The binder covers a patch of Kaistella biotin--[acetyl-CoA-carboxylase] ligase made of an exposed strand edge and a neighboring cluster of aromatic and charged side chains. It is a 72-residue minibinder that meets this surface mainly with its third strand and second helix.

Target: MMRLCYLRECSSTHDEIEKFISADTLDIQAVFTFNQTKGKGQYGNTWESSERLSLAYSVAVPEELIKLPNHIFNFHTAEVLADFLANLTNHVPEIKWPNDIIINKKKISGILIEKRIIKSRSYFLIGIGLNVLEENFSHLPKAGSLLTQTGLRFDLESLTHSLHDYLVENLIKPVSEKWVMQNLNRRLFRKNLISVFEIGQSRQNGIIKKVDEDGFLWVELEKDGLQKFFHKEITLLY

Starting binder: MSKDAKRLIAEARRMFGDELESVEVESHPRHYEIRVKKRDGTEIIRDLPKLNPTDDEDEEALLRRARSLFGR

Every structure and binding effect here is computed, and however plausible, none is measured. Each step mutates the binder that is best so far, the incumbent.

## Step 1: Arg65 to Thr

Arg65, on the second helix, lies against the target's Phe230 and Glu233. Thr here seems, in the prediction, highly unfavorable to binding. No reliable pose emerges, probably because a short, neutral side chain can neither cover the ring nor complement the acid.

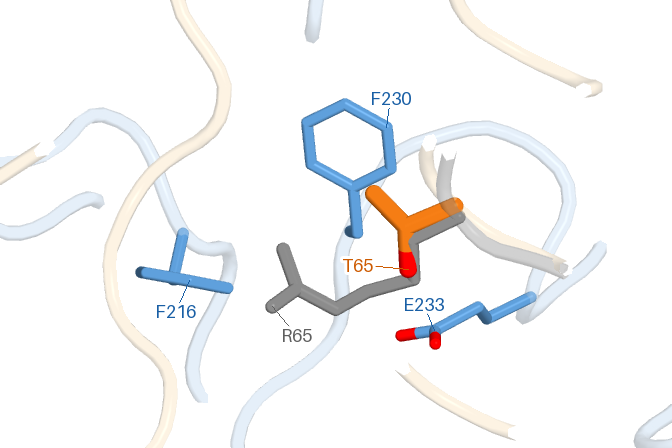
Arg65 (gray) to Thr (orange), overlaid on the earlier pose, with target Phe216, Phe230 and Glu233 in blue. Each close-up shows one of several predicted models, with close polar atoms joined by dashes; the text counts only contacts that most of the models share.

## Step 2: Arg72 to Asp

The C-terminal Arg72 has no lasting contact with the target. Carrying Asp, the binder is predicted to bind better and becomes the incumbent. Asp72 forms a salt bridge with target Lys232, so reversing the charge plausibly turns repulsion into attraction. Binder Ile44 also gains contact with target Arg116, and binder Ser68 with target Phe230 and the His231 backbone.

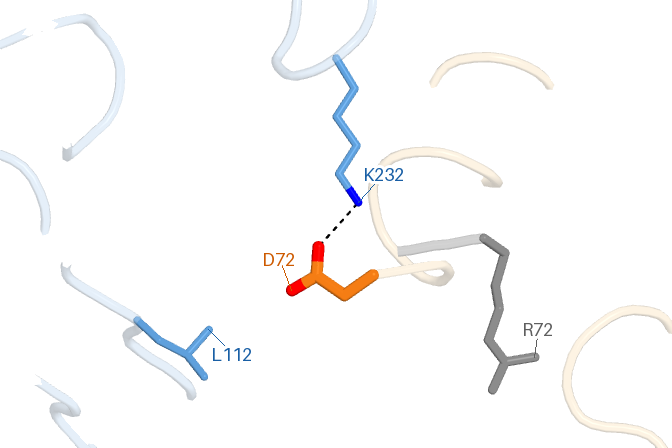
Arg72 to Asp, superposed, with target Leu112 and Lys232.

## Step 3: Pro49 to Gln

Pro49, in the third strand, rests on target Phe216 and Phe230. According to the prediction, the Gln variant binds far worse than the incumbent. Gln keeps Phe216 and hydrogen bonds to target His71 but leaves Phe230. Proline's compact, rigid ring likely fits this aromatic pair better.

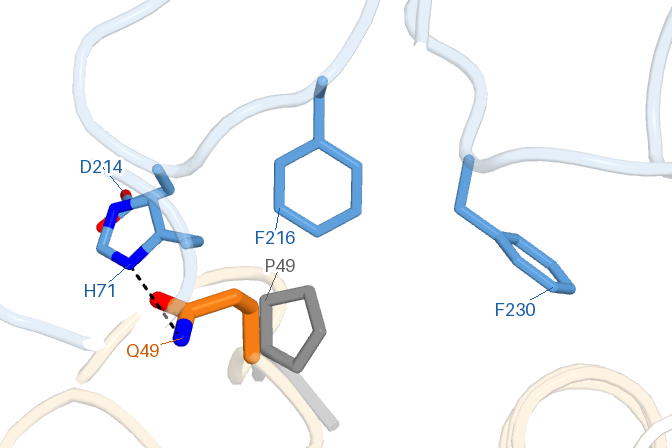
Pro49 to Gln with target His71, Phe216 and Phe230.

## Step 4: Ile45 to Phe, Leu69 to Tyr

Ile45 pairs backbone to backbone with target Lys115 and packs against it and Ile117, while Leu69 touches target Phe230. Phe45 with Tyr69 is predicted to reduce affinity sharply. The complex has no dependable pose. Either ring could crowd the interface, but their effects cannot be separated.

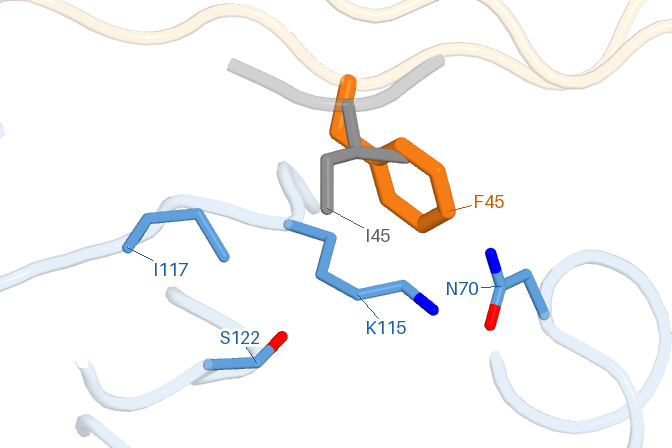
Ile45 to Phe, overlaid on the earlier pose, with target Lys115 and Ile117.

## Step 5: Arg30 to Asp, Asp72 to Ser

These loop residues make salt bridges, Arg30 with target Asp214 and Asp72 with target Lys232. The Asp30, Ser72 variant is modelled as much the weaker binder, with no convincing placement. Both charge pairs are removed and acid would now face acid, any of which could contribute.

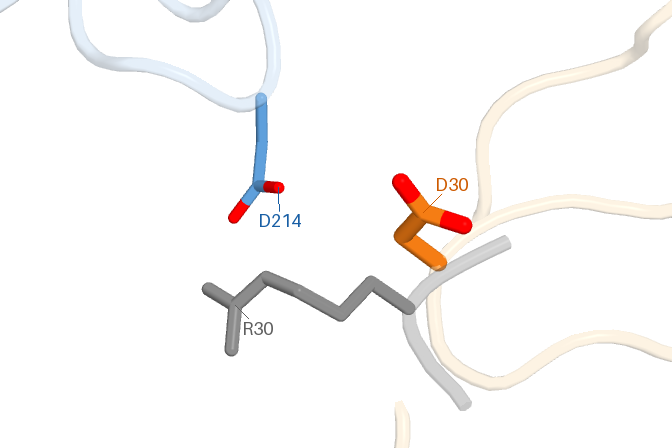
Arg30 to Asp with target Asp214.

## Step 6: Pro49 to Val

Pro49 still sits against target Phe216 and Phe230. With Val, the computed association is strongly disfavored relative to the incumbent, and the pose is uncertain. Val is small and nonpolar too, which suggests that proline's shape or backbone restraint matters beyond its hydrophobicity.

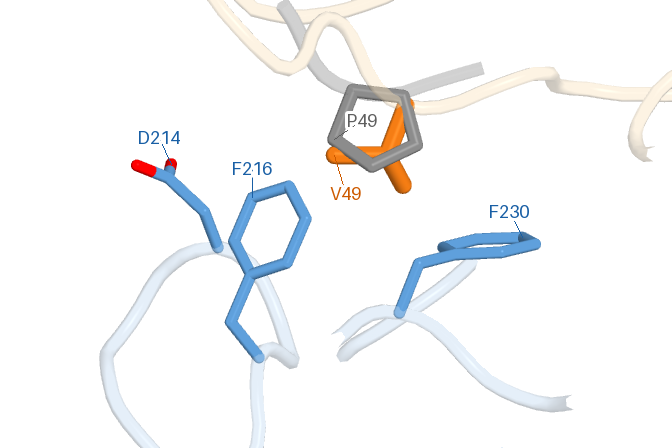
Pro49 to Val with target Phe216 and Phe230.

## Step 7: Ser68 to Glu

Ser68, on the second helix, touches target Phe230 and Lys232 and hydrogen bonds to the His231 backbone. Glu in the incumbent is predicted to be very unfavorable to binding. No trustworthy pose remains. Despite the nearby lysine, burying a charge against Phe230 may cost too much.

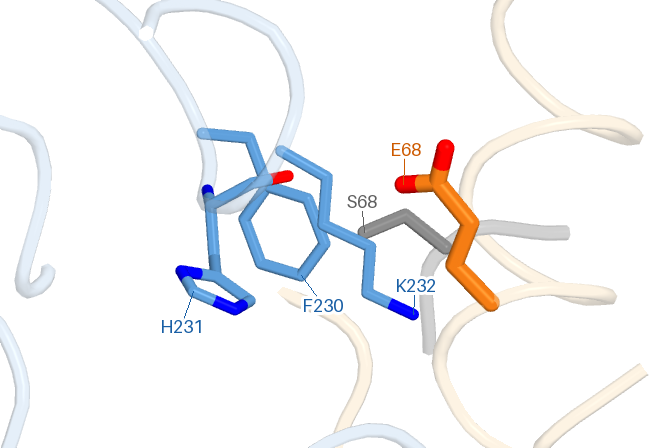
Ser68 to Glu with target Phe230, His231 and Lys232.

## Step 8: Ile44 to Leu, Leu69 to His

Ile44 leans on target Arg116, and Leu69 on target Phe230. Carrying Leu44 and His69, the binder is expected to bind worse than the incumbent. Both new residues keep the same partners, so the contacts do not explain the loss or assign it to either mutation.

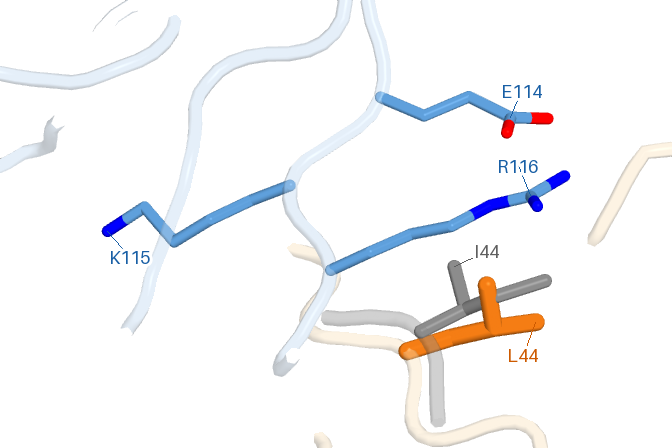
Ile44 to Leu with target Glu114, Lys115 and Arg116.

## Step 9: Arg65 to Gln

Arg65 spans target Phe230 and Glu233. The prediction has the Gln variant binding far worse than the incumbent. Gln still reaches Phe230 and hydrogen bonds to Glu233, though binder Ile44 loses target Arg116. Taken with Thr, this suggests that the site needs arginine's length, its charge, or both.

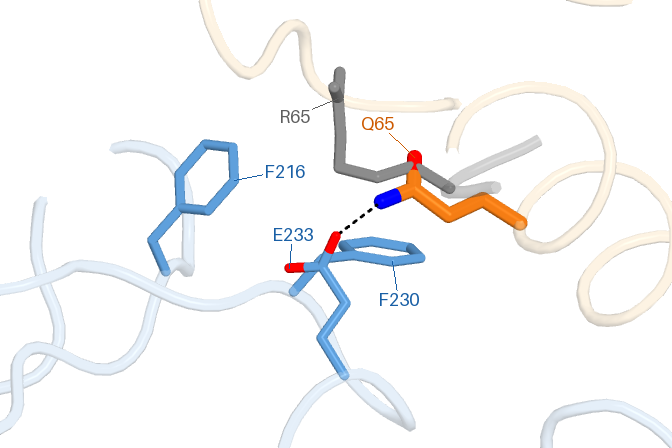
Arg65 to Gln with target Phe230 and Glu233.

## Step 10: Ser68 to Ile

Ser68 lies between target Phe230 and Lys232, hydrogen bonded to the His231 backbone. Ile is predicted to enhance affinity, and this variant takes over as incumbent. It gives up the hydrogen bond but packs against Phe230, His231 and Lys232, while binder Leu69 eases off Phe230. The added nonpolar contact apparently outweighs these losses.

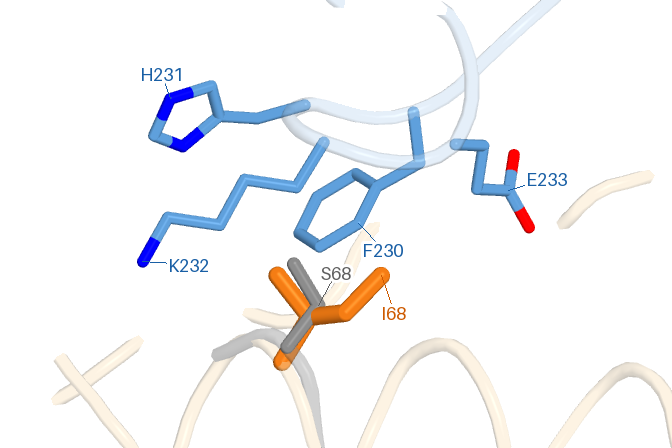
Ser68 to Ile with target Phe230, His231 and Lys232.

## Step 11: Asp47 to Leu

Asp47, in the third strand, touches and hydrogen bonds to target Asn70. Built from the incumbent, the Leu variant is the weaker binder in the model. Leu keeps the packing but not the hydrogen bond, probably leaving the target's amide short of a polar partner.

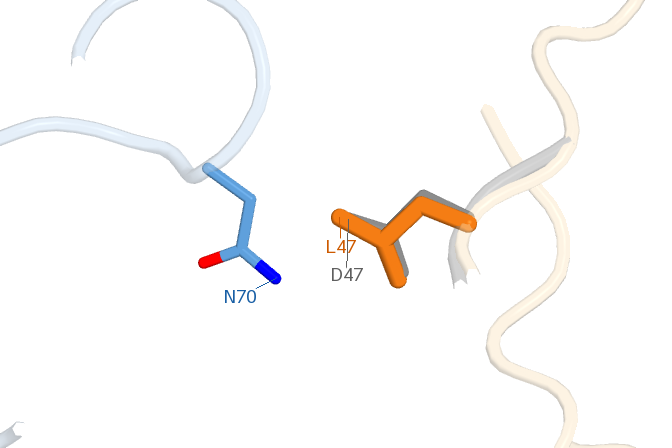
Asp47 to Leu with target Asn70.

## Step 12: Pro49 to Tyr

Pro49 contacts target Phe216 and Phe230 in this incumbent too. With Tyr, the predicted association is disfavored. Tyr hydrogen bonds to target His71 and packs against Asp214 and Phe216 but, like Gln, abandons Phe230. New contacts do not seem to make up for proline's fit.

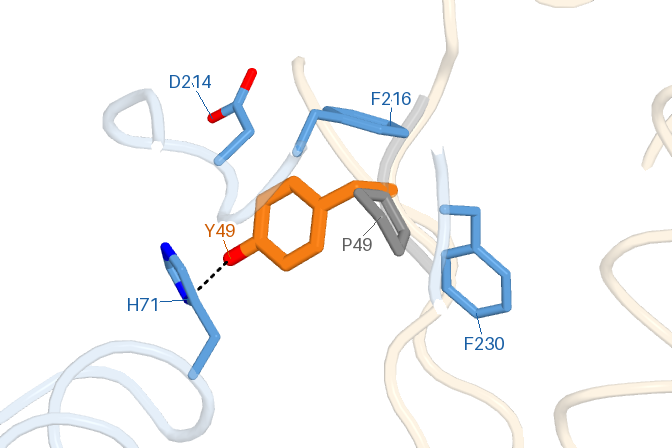
Pro49 to Tyr with target His71, Asp214, Phe216 and Phe230.

## Step 13: Asp55 to Ala

Asp55 is a loop residue with no persistent target contact. Ala here seems inconsequential for predicted binding, and the incumbent stays. Ala makes no steady contact either, as expected of a position away from the interface.

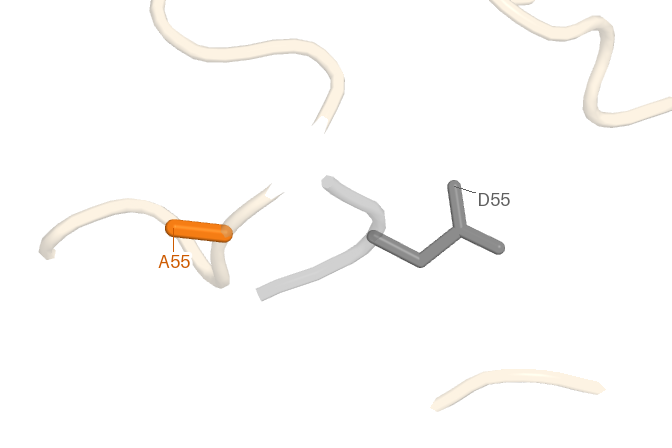
Asp55 to Ala, superposed, with no target residue near enough to draw.

## Step 14: Arg30 to Lys

Arg30 is salt bridged to target Asp214. Carrying Lys, the binder is computed to bind worse than the incumbent. The bridge survives, so the contacts alone give no explanation. Arginine's broad guanidinium group may grip a carboxylate better than lysine's amine.

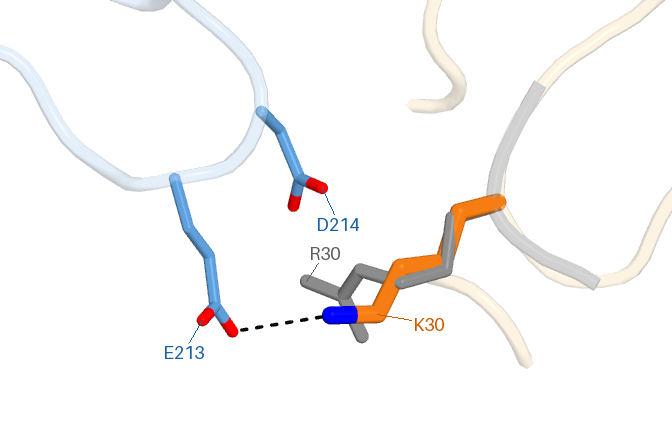
Arg30 to Lys with target Glu213 and Asp214.

## Step 15: Ile68 to Lys

Ile68 nestles against target Phe230, His231 and Lys232. According to the prediction, the Lys variant binds far worse than the incumbent. It finds no reliable pose. Together with Glu, this suggests that the site resists either charge, and target Lys232 could add repulsion here.

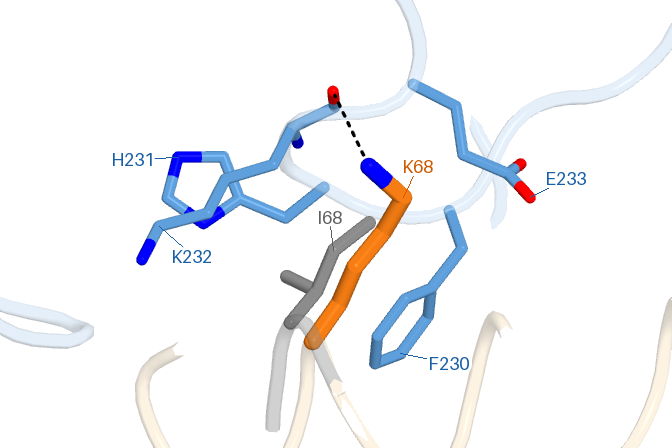
Ile68 to Lys with target Phe230, His231 and Lys232.

## Step 16: Arg30 to Ala, Leu69 to Phe

Arg30 pairs with target Asp214, while Leu69 now only grazes target Phe230. Ala30 with Phe69 is predicted to reduce affinity greatly, leaving the placement unresolved. Losing the salt bridge is a likely contributor, given the sensitivity to Lys, but the added ring may also interfere.

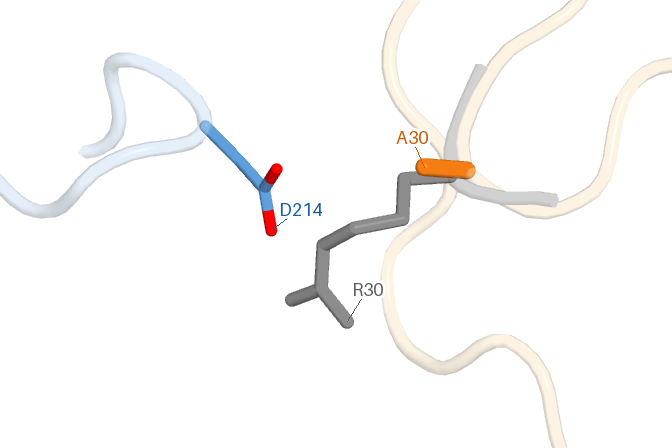
Arg30 to Ala with target Asp214.

## Step 17: Ile45 to Asn, Leu51 to Ser

Ile45 packs against target Lys115 and Ile117, and Leu51 against target Phe216. Their backbones hydrogen bond to target Lys115 and Lys228, respectively. The Asn45, Ser51 variant is predicted to be much the weaker binder. The backbone bonds persist, but these side chains lose Ile117 and Phe216, and binder Leu48 loses target Phe230. Their combined loss of nonpolar packing is the likely cause.

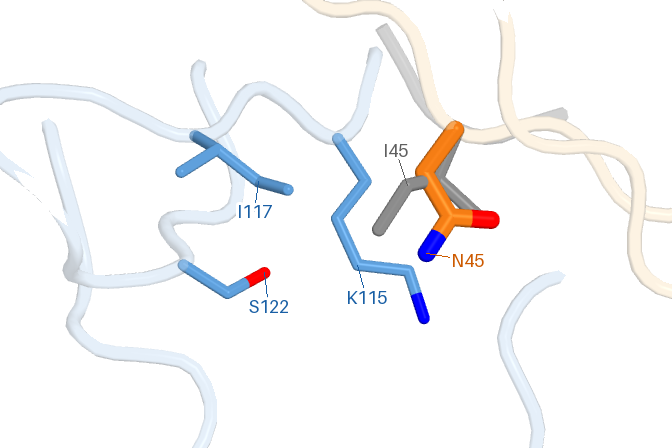
Ile45 to Asn with target Lys115 and Ile117.

## Step 18: Arg46 to Lys, Asp56 to Glu

Arg46 forms a salt bridge with target Glu114, and Asp56, in a loop, has no regular partner on the target. With Lys46 and Glu56, the computed association is favored, making this the incumbent. Neither new residue holds a steady target contact, though binder Asp72 gains a hydrogen bond to target His231. The contacts do not clearly explain the gain, and neither mutation can be credited alone.

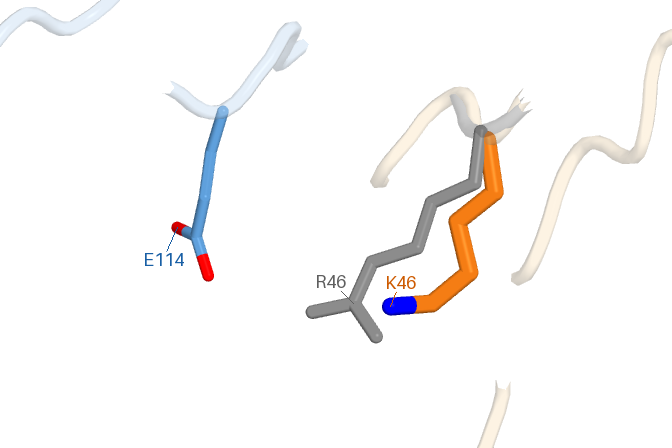
Arg46 to Lys with target Glu114.

## What the target wants

The best design carries Arg46 to Lys, Asp56 to Glu, Ser68 to Ile and Arg72 to Asp. It is predicted to bind far better than the starting binder, with a confidently modelled interface.

Best binder: MSKDAKRLIAEARRMFGDELESVEVESHPRHYEIRVKKRDGTEIIKDLPKLNPTDEEDEEALLRRARILFGD

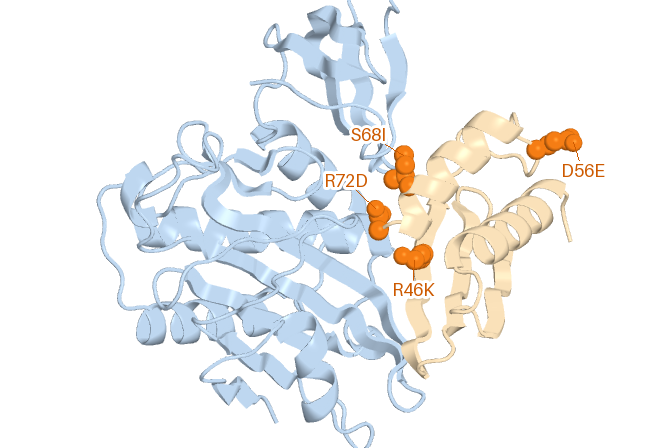
The whole complex, with the target pale blue, the binder pale orange and the mutated side chains as orange spheres.

The predictions favor a binder strand that pairs through Glu43 and Ile45 with target Ile117 and Lys115, with Asp47 offering a polar partner to target Asn70. Target Phe216 and Phe230 form the nonpolar center, covered by binder Leu48, Pro49, Leu51 and Ile68. Proline is preferred to every replacement tried at 49, and position 68 does best with a branched hydrophobic side chain.

Around that center, the models favor matched charges: binder Arg30 against target Asp214, Arg65 across target Phe230 and Glu233, and Asp72 against target Lys232. Binder Arg64 also bridges to Glu233, though it is untested, while the bridge to target Glu114 appears dispensable.

The predictions argue against either charge at binder position 68, a nonpolar residue at 47, and replacing Arg30 or Arg65, even conservatively. Aromatic rings at 45 or 69 and polar residues at 45 or 51 also look risky, although that evidence comes only from paired mutations.